Side-chain changes in a minibinder against a bacterial phage tail protein

The target was a phage tail protein from bacteria, possibly a single domain of it.

Target sequence: MELREKQGLAGVLTIELLDTGGALMERRHVPNLITTAGKQLLASLLMGKADALPTRWAIAVGTGTSQPQSLDTALGTKVDEATDTTPKVEVVSRGDGTSQVRATVTAILPALTQPGVQPLTEAGIQITLGGATPVLFNRVRFEEVNRGPNMVMKMTWEISF

Starting binder: GWRIVRNFNMLFKEEEYEELVELMRAQAEAEDDGEFELYEDGEDKFVVEVEDGNRRATLHFTREEIDGEVHYRLTRIIEEEEDDQ

Folding the sequences together gives this model.
Amino acid sequence: MELREKQGLAGVLTIELLDTGGALMERRHVPNLITTAGKQLLASLLMGKADALPTRWAIAVGTGTSQPQSLDTALGTKVDEATDTTPKVEVVSRGDGTSQVRATVTAILPALTQPGVQPLTEAGIQITLGGATPVLFNRVRFEEVNRGPNMVMKMTWEISF
Amino acid sequence: GWRIVRNFNMLFKEEEYEELVELMRAQAEAEDDGEFELYEDGEDKFVVEVEDGNRRATLHFTREEIDGEVHYRLTRIIEEEEDDQ
Repeated sequence: MELREKQGLAGVLTIELLDTGGALMERRHVPNLITTAGKQLLASLLMGKADALPTRWAIAVGTGTSQPQSLDTALGTKVDEATDTTPKVEVVSRGDGTSQVRATVTAILPALTQPGVQPLTEAGIQITLGGATPVLFNRVRFEEVNRGPNMVMKMTWEISF
Repeated sequence: GWRIVRNFNMLFKEEEYEELVELMRAQAEAEDDGEFELYEDGEDKFVVEVEDGNRRATLHFTREEIDGEVHYRLTRIIEEEEDDQ
């Protein structure tokens, strides 16, 4: 059953686990929580009050197990990140004659180069403005992904307006 | 001075719009010389103006009903700075 949930500010992370030959092993879609800090940043940018423009977009991953909270300013336990230097923006036509803006941040975590496992359970988009501390825009908690030397983890985060 | 006009097409559910507007007002009012206004500029057209010194941001929203639910669409932002004397 599909809920006809209308748009607004929403984010969904797609996680794709690929084997070393590029074959898809697993795909997940995880809705996020957009943090208060992320909403504050949006408000500041829309009003032209931000001290600097965004210069770096990254998807951070971690092993923290706490549930996302609106007041989170960091992942529970960040262990890695991957940067998207040019997040994509597109306009998607809707069936009611209106348009939707979709921003997409994509990051790839390569297979580990050493034996072992990173038990990833969380992710978030971190946005850096100039030289300042990154702002955690959103956060998800997901069922453990045991990142190891036998998989590549591709993350695609779609933010819709 | 300068003036920049940016066209937008960002859709917000009513509660998201209300939260965003409140955040903008709180941030504007936190500044000693900050001013915030929200007013209706035509049928289903709303405008947020934020001033801070000689700078102003003007955000245009259109109220829309989609499948029986109220939404607000940000359609335009005008940013401007007046000349110093």

All structures and binding outcomes here were predicted by computation, and none was measured in an assay.

1. The first mutant combined H71Q and E79D. Binder His71 had grazed target Lys6 and Gln7, and Glu79 had grazed target Leu46 and Gly48. It underperformed the starting binder badly in silico, leaving that as the working design. No reliable complex emerged, which such faint contacts did not explain.

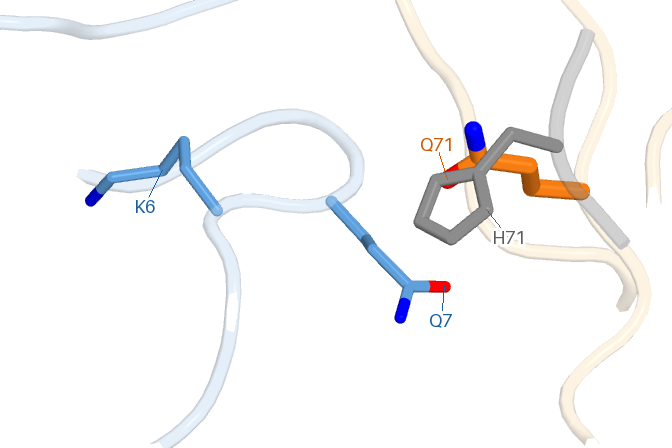
H71Q near target Lys6 and Gln7, with the old side chain gray, the new one orange and target residues blue. Throughout, dashed lines are the polar contacts of just the one model drawn; the description keeps to bonds found in a majority of the models.

2. L11H and L74T replaced two binder strand leucines: Leu11 had brushed target Gln7, Gly8, Leu9 and Phe161, while Leu74 had rested against target Leu46. The predicted effect was negative. The binder could not be placed with confidence, perhaps because polar side chains suited these partly nonpolar surroundings less well.

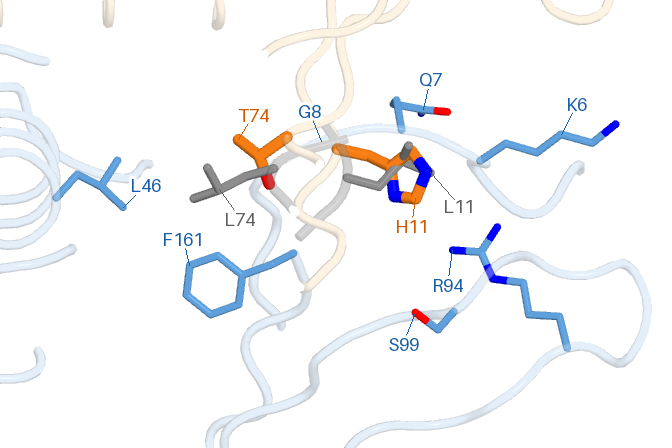
L11H and L74T, with target residues including Gln7, Gly8, Leu46 and Phe161.

3. K13S and E16D shortened two binder side chains. Lys13 had lain against target Gln7, and Glu16, in the helix, had contacted target Gly8 and Leu9, hydrogen-bonding to the latter's backbone. This mutant outperformed the working design in silico and replaced it. Ser13 only skimmed target Gly8, but Asp16 formed a salt bridge with target Lys39, and binder Leu20 gained contact with target Leu42. The new charge pair plausibly outweighed the lost loop contacts, though neither change was tested alone.

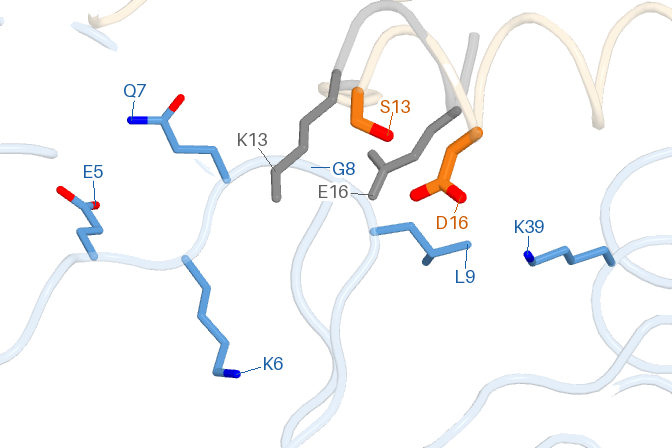
E16D and K13S, with target Gln7, Gly8, Leu9 and Lys39.

4. Next came L11F and R73E. Binder Leu11 had made marginal contact with target Gly8, Leu9 and Phe161, as had Arg73 with target Ser99. The pair was expected to reduce affinity sharply. No dependable binding mode was found, so crowding by the ring or harm from the charge reversal remained guesses.

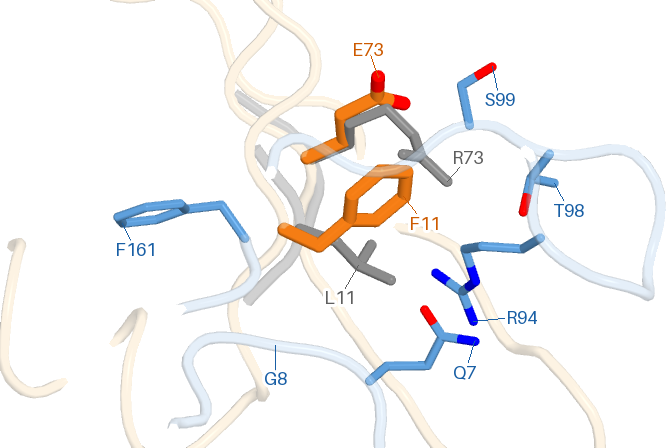
L11F and R73E, with target Gln7, Gly8, Ser99 and Phe161.

5. L20H and Q27D altered the binder helix. Leu20 had nestled against target Leu42, Ala43 and Leu46; Gln27 had hydrogen-bonded to the backbone of target Gln40 and touched Ser44 and Met47. The predicted effect was strongly negative, and the binder's position became uncertain. Histidine probably matched the hydrophobic patch poorly, and aspartate lacked glutamine's reach and hydrogen-bond donor.

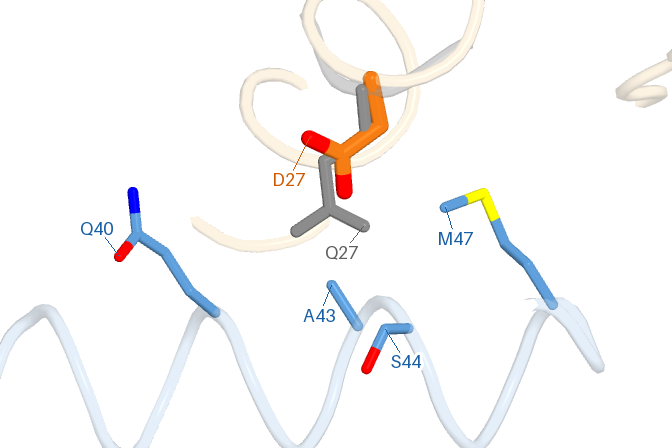
Q27D laid onto the earlier design's pose, beside target Gln40, Ala43, Ser44 and Met47.

6. L11A was paired with I77Y. Binder Leu11 had sat at the fringe of target Gly8, Leu9 and Phe161, and Ile77, in the last strand, had pressed on target Leu46. In silico, the mutant underperformed by a wide margin. It gave no trustworthy complex; tyrosine may have been too bulky there, or alanine too small to support its strand's packing.

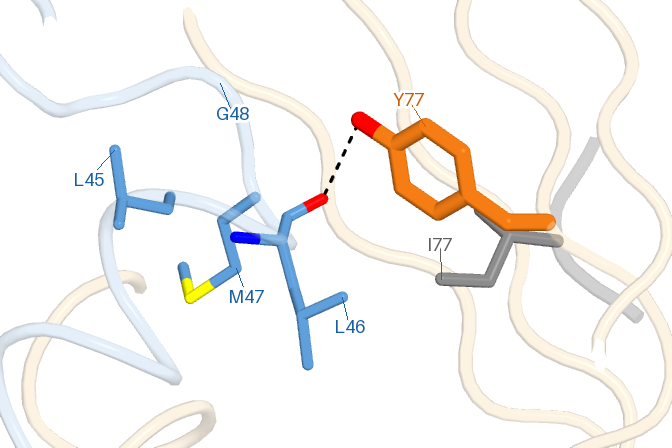
I77Y beside target Leu45, Leu46, Met47 and Gly48.

7. E79Y and E81K changed the binder's last strand. Glu79 had only grazed target Leu46, Met47 and Gly48, and Glu81 had no persistent target contact. The changes were expected to enhance affinity, and both entered the working design. Tyr79 lay against all three target residues and hydrogen-bonded to the Leu46 backbone, while Lys81 remained unengaged. A ring covering the end of the target helix seemed the likelier cause, although the shift in charge could have contributed.

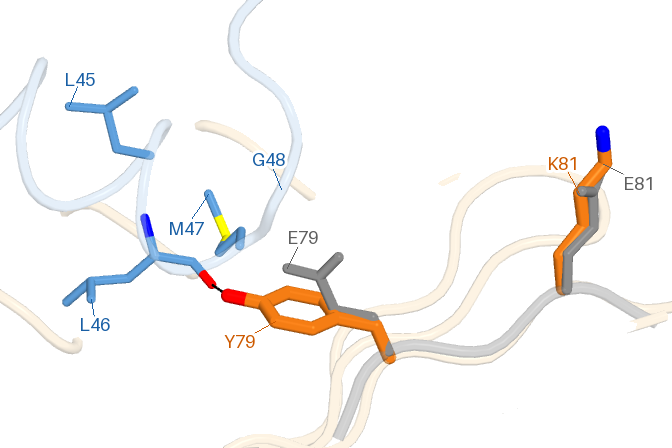
E79Y and E81K, with target Leu45, Leu46, Met47 and Gly48.

8. This mutant carried Q27M and D52E. Binder Gln27 had bonded to the target Gln40 backbone and touched Met47, while Asp52 had formed a salt bridge with target Lys49. It underperformed the working design in silico. Glu52 kept the bridge, and Met27 contacted target Ala43 and Met47 without the hydrogen bond. Nonpolar contact apparently did not make up for that bond, though the longer acid may also have carried a cost.

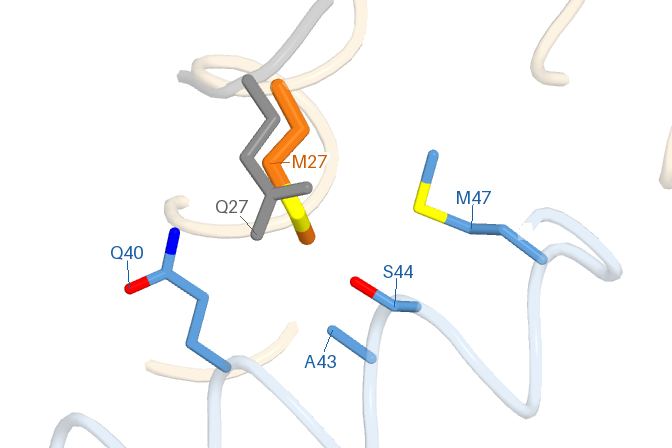
Q27M beside target Gln40, Ala43, Ser44 and Met47.

9. Q27M recurred, now with Y79E. Binder Gln27 and Tyr79 had hydrogen-bonded to the target backbone at Gln40 and Leu46, respectively, and both had touched target Met47. A large reduction in affinity was expected, and no convincing bound arrangement appeared. The steeper fall than in mutant 8, which shared Q27M, suggested that Tyr79 mattered.

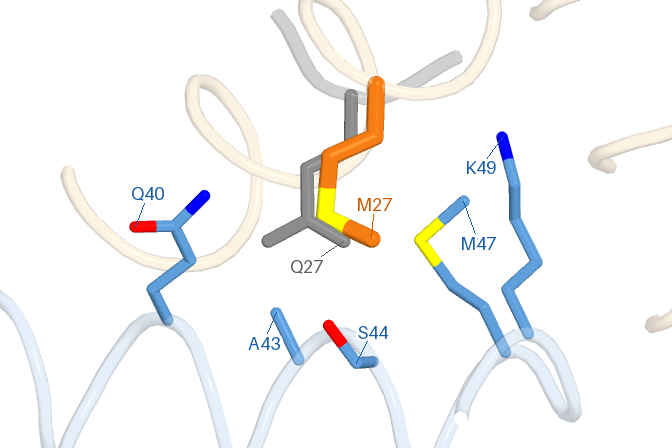
Q27M with target Gln40, Ala43, Ser44, Met47 and Lys49.

10. D16E and Q27E put two glutamates on the binder helix. Asp16 had paired with target Lys39, and Gln27 had engaged target Met47 and the Gln40 backbone. The predicted effect was negative and large. Glu16 returned to target Gly8 and Leu9, Glu27 hydrogen-bonded to target Ser44 and touched Met47 and Lys49, and binder Leu20 gained contact with target Leu46. These gains seemingly could not replace the salt bridge and the Gln40 bond.

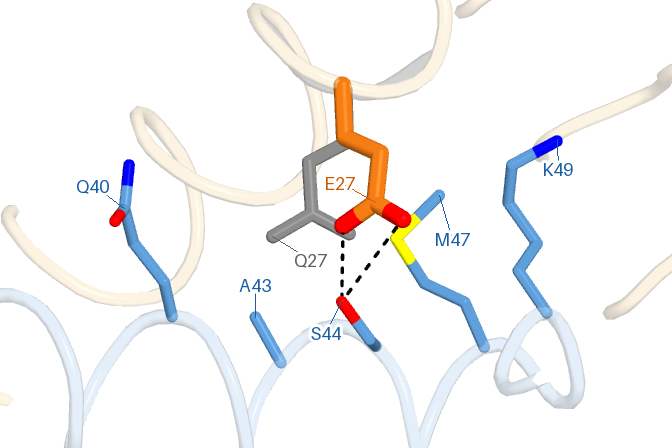
Q27E among target Gln40, Ser44, Met47 and Lys49.

11. F12H and R73H introduced histidines into two binder strands. Phe12 had leaned on target Leu42, whereas Arg73 had scarcely reached target Thr98 and Ser99. The mutant underperformed heavily in silico and had no reliable placement. Losing the hydrophobic partner of target Leu42 was one plausible reason, but the two changes could not be separated.

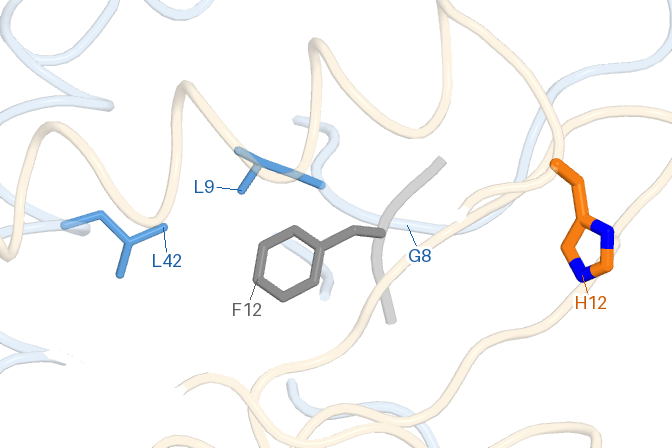
F12H laid onto the earlier design's pose, near target Gly8, Leu9 and Leu42.

12. M24F accompanied R73L. Binder Met24, in the helix, had sat against target Ala43 and Met47, and Arg73 had brushed target Thr98 and Ser99. Together they were expected to reduce affinity greatly. Phe24 kept both contacts and added target Leu46, while Leu73 made no lasting ones. The contacts did not explain the loss; a rigid ring may have fitted less well than flexible methionine.

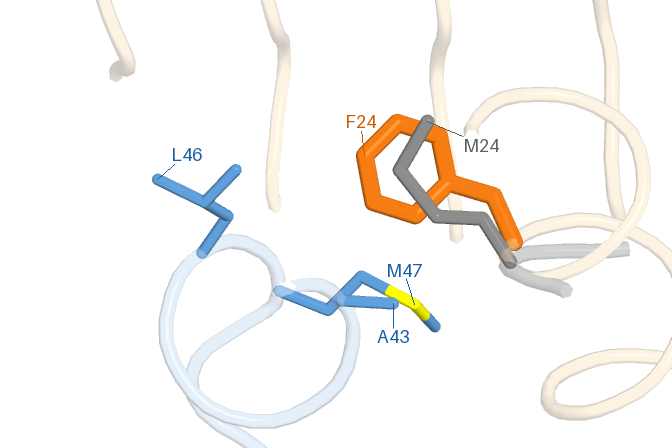
M24F beside target Ala43, Leu46 and Met47.

13. L20I and A57T introduced beta-branched side chains. Binder Leu20 had contacted target Leu42 and Ala43, and Ala57, in a strand, had contacted target Met47. The predicted effect was positive, and this mutant became the working design. Thr57 kept its contact and added a hydrogen bond to the target Met47 backbone. Ile20 now met target Lys39, while binder Met10 reached target Leu42 and binder Met24 reached target Leu46. The extra bond, the rearranged hydrophobic packing or both could have been responsible.

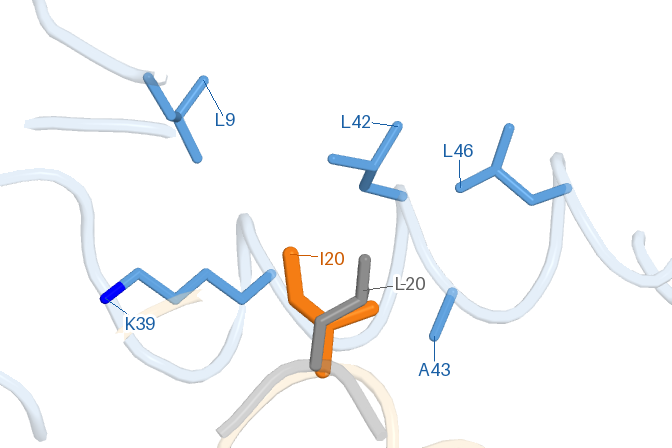
L20I among target Leu9, Lys39, Leu42, Ala43 and Leu46.

14. E19V and L23F made the binder helix more hydrophobic. Glu19 had formed a salt bridge with target Lys39, and Leu23 had lain across target Lys39 and Gln40. The mutant markedly underperformed in silico. Val19 and Asp16 of the binder touched target Lys39, but valine could not pair with its charge. Phe23 contacted target Gln40 and Ala43, binder Gln27 lost its bond to the Gln40 backbone, and binder Tyr79 lost target Gly48. The missing bridge and displacement by the larger ring were both likely costs.

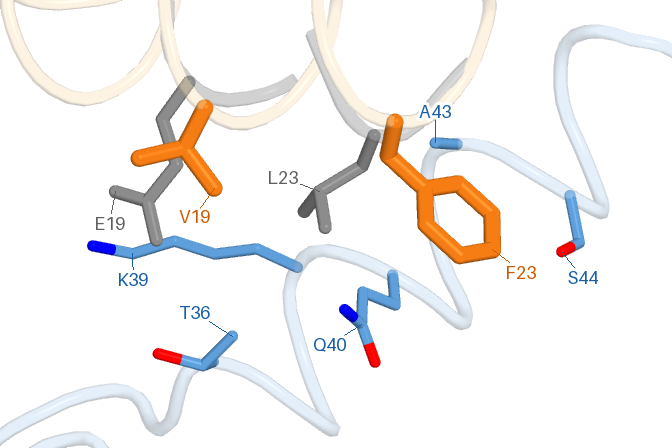
L23F and E19V, with target Thr36, Lys39, Gln40, Ala43 and Ser44.

15. Q27R was combined with D52A. Binder Gln27 had hydrogen-bonded to target Ser44 and the Gln40 backbone and touched Met47; Asp52 had paired with target Lys49. The predicted effect was strongly negative, with no credible complex. Removing an acid while adding a positive charge near target Lys49 may have turned attraction into repulsion.

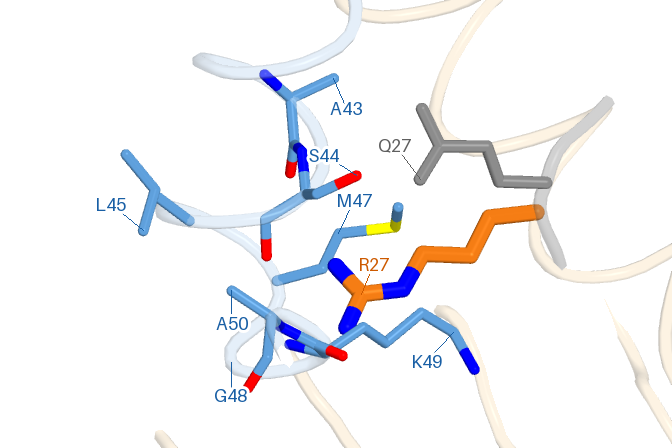
Q27R laid onto the earlier design's pose, near target Ala43, Ser44, Met47 and Lys49.

The best design was mutant 13, which carried K13S, E16D, L20I, A57T, E79Y and E81K. It far outperformed the starting binder in silico, and its interface was predicted with confidence.

Final binder: GWRIVRNFNMLFSEEDYEEIVELMRAQAEAEDDGEFELYEDGEDKFVVEVEDGNRRTTLHFTREEIDGEVHYRLTRIIYEKEDDQ

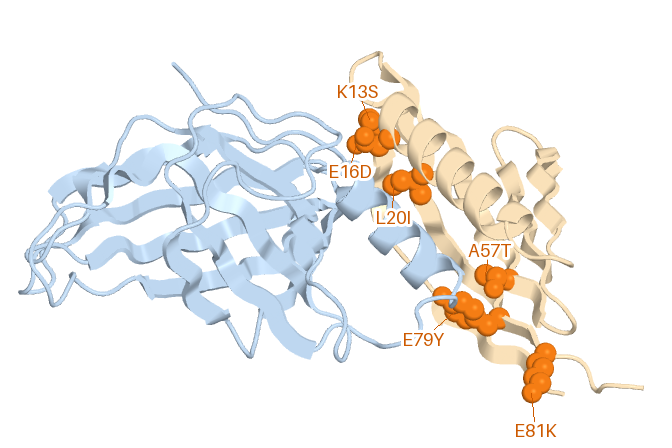
The final complex, with the target pale blue, the binder pale orange and side chains that differ from the start as orange spheres.

The predictions favored hydrophobic cover over target Leu42, Ala43, Leu46 and Met47, supplied by binder Phe8, Met10, Phe12, Met24, Val50, Leu74 and Ile77. Aliphatic side chains at binder positions 20 and 23 extended it to target Lys39, and the backbone of binder Leu11 bonded to that of target Leu9.

Around this patch, they favored binder acids Asp16 and Glu19 facing target Lys39, and Asp52 facing target Lys49. They also favored neutral hydrogen-bond donors, binder Gln27, Thr57 and Tyr79, reaching the target backbone at Gln40, Met47 and Leu46, respectively.

The predictions disfavored mutants with polar residues at binder positions 12, 20 or 74, aromatic rings at 23, 24 or 77, no acid at 19 or 52, or any tested replacement of Leu11, Gln27 or Arg73. Because changes always came in pairs, each single-position preference remained an inference.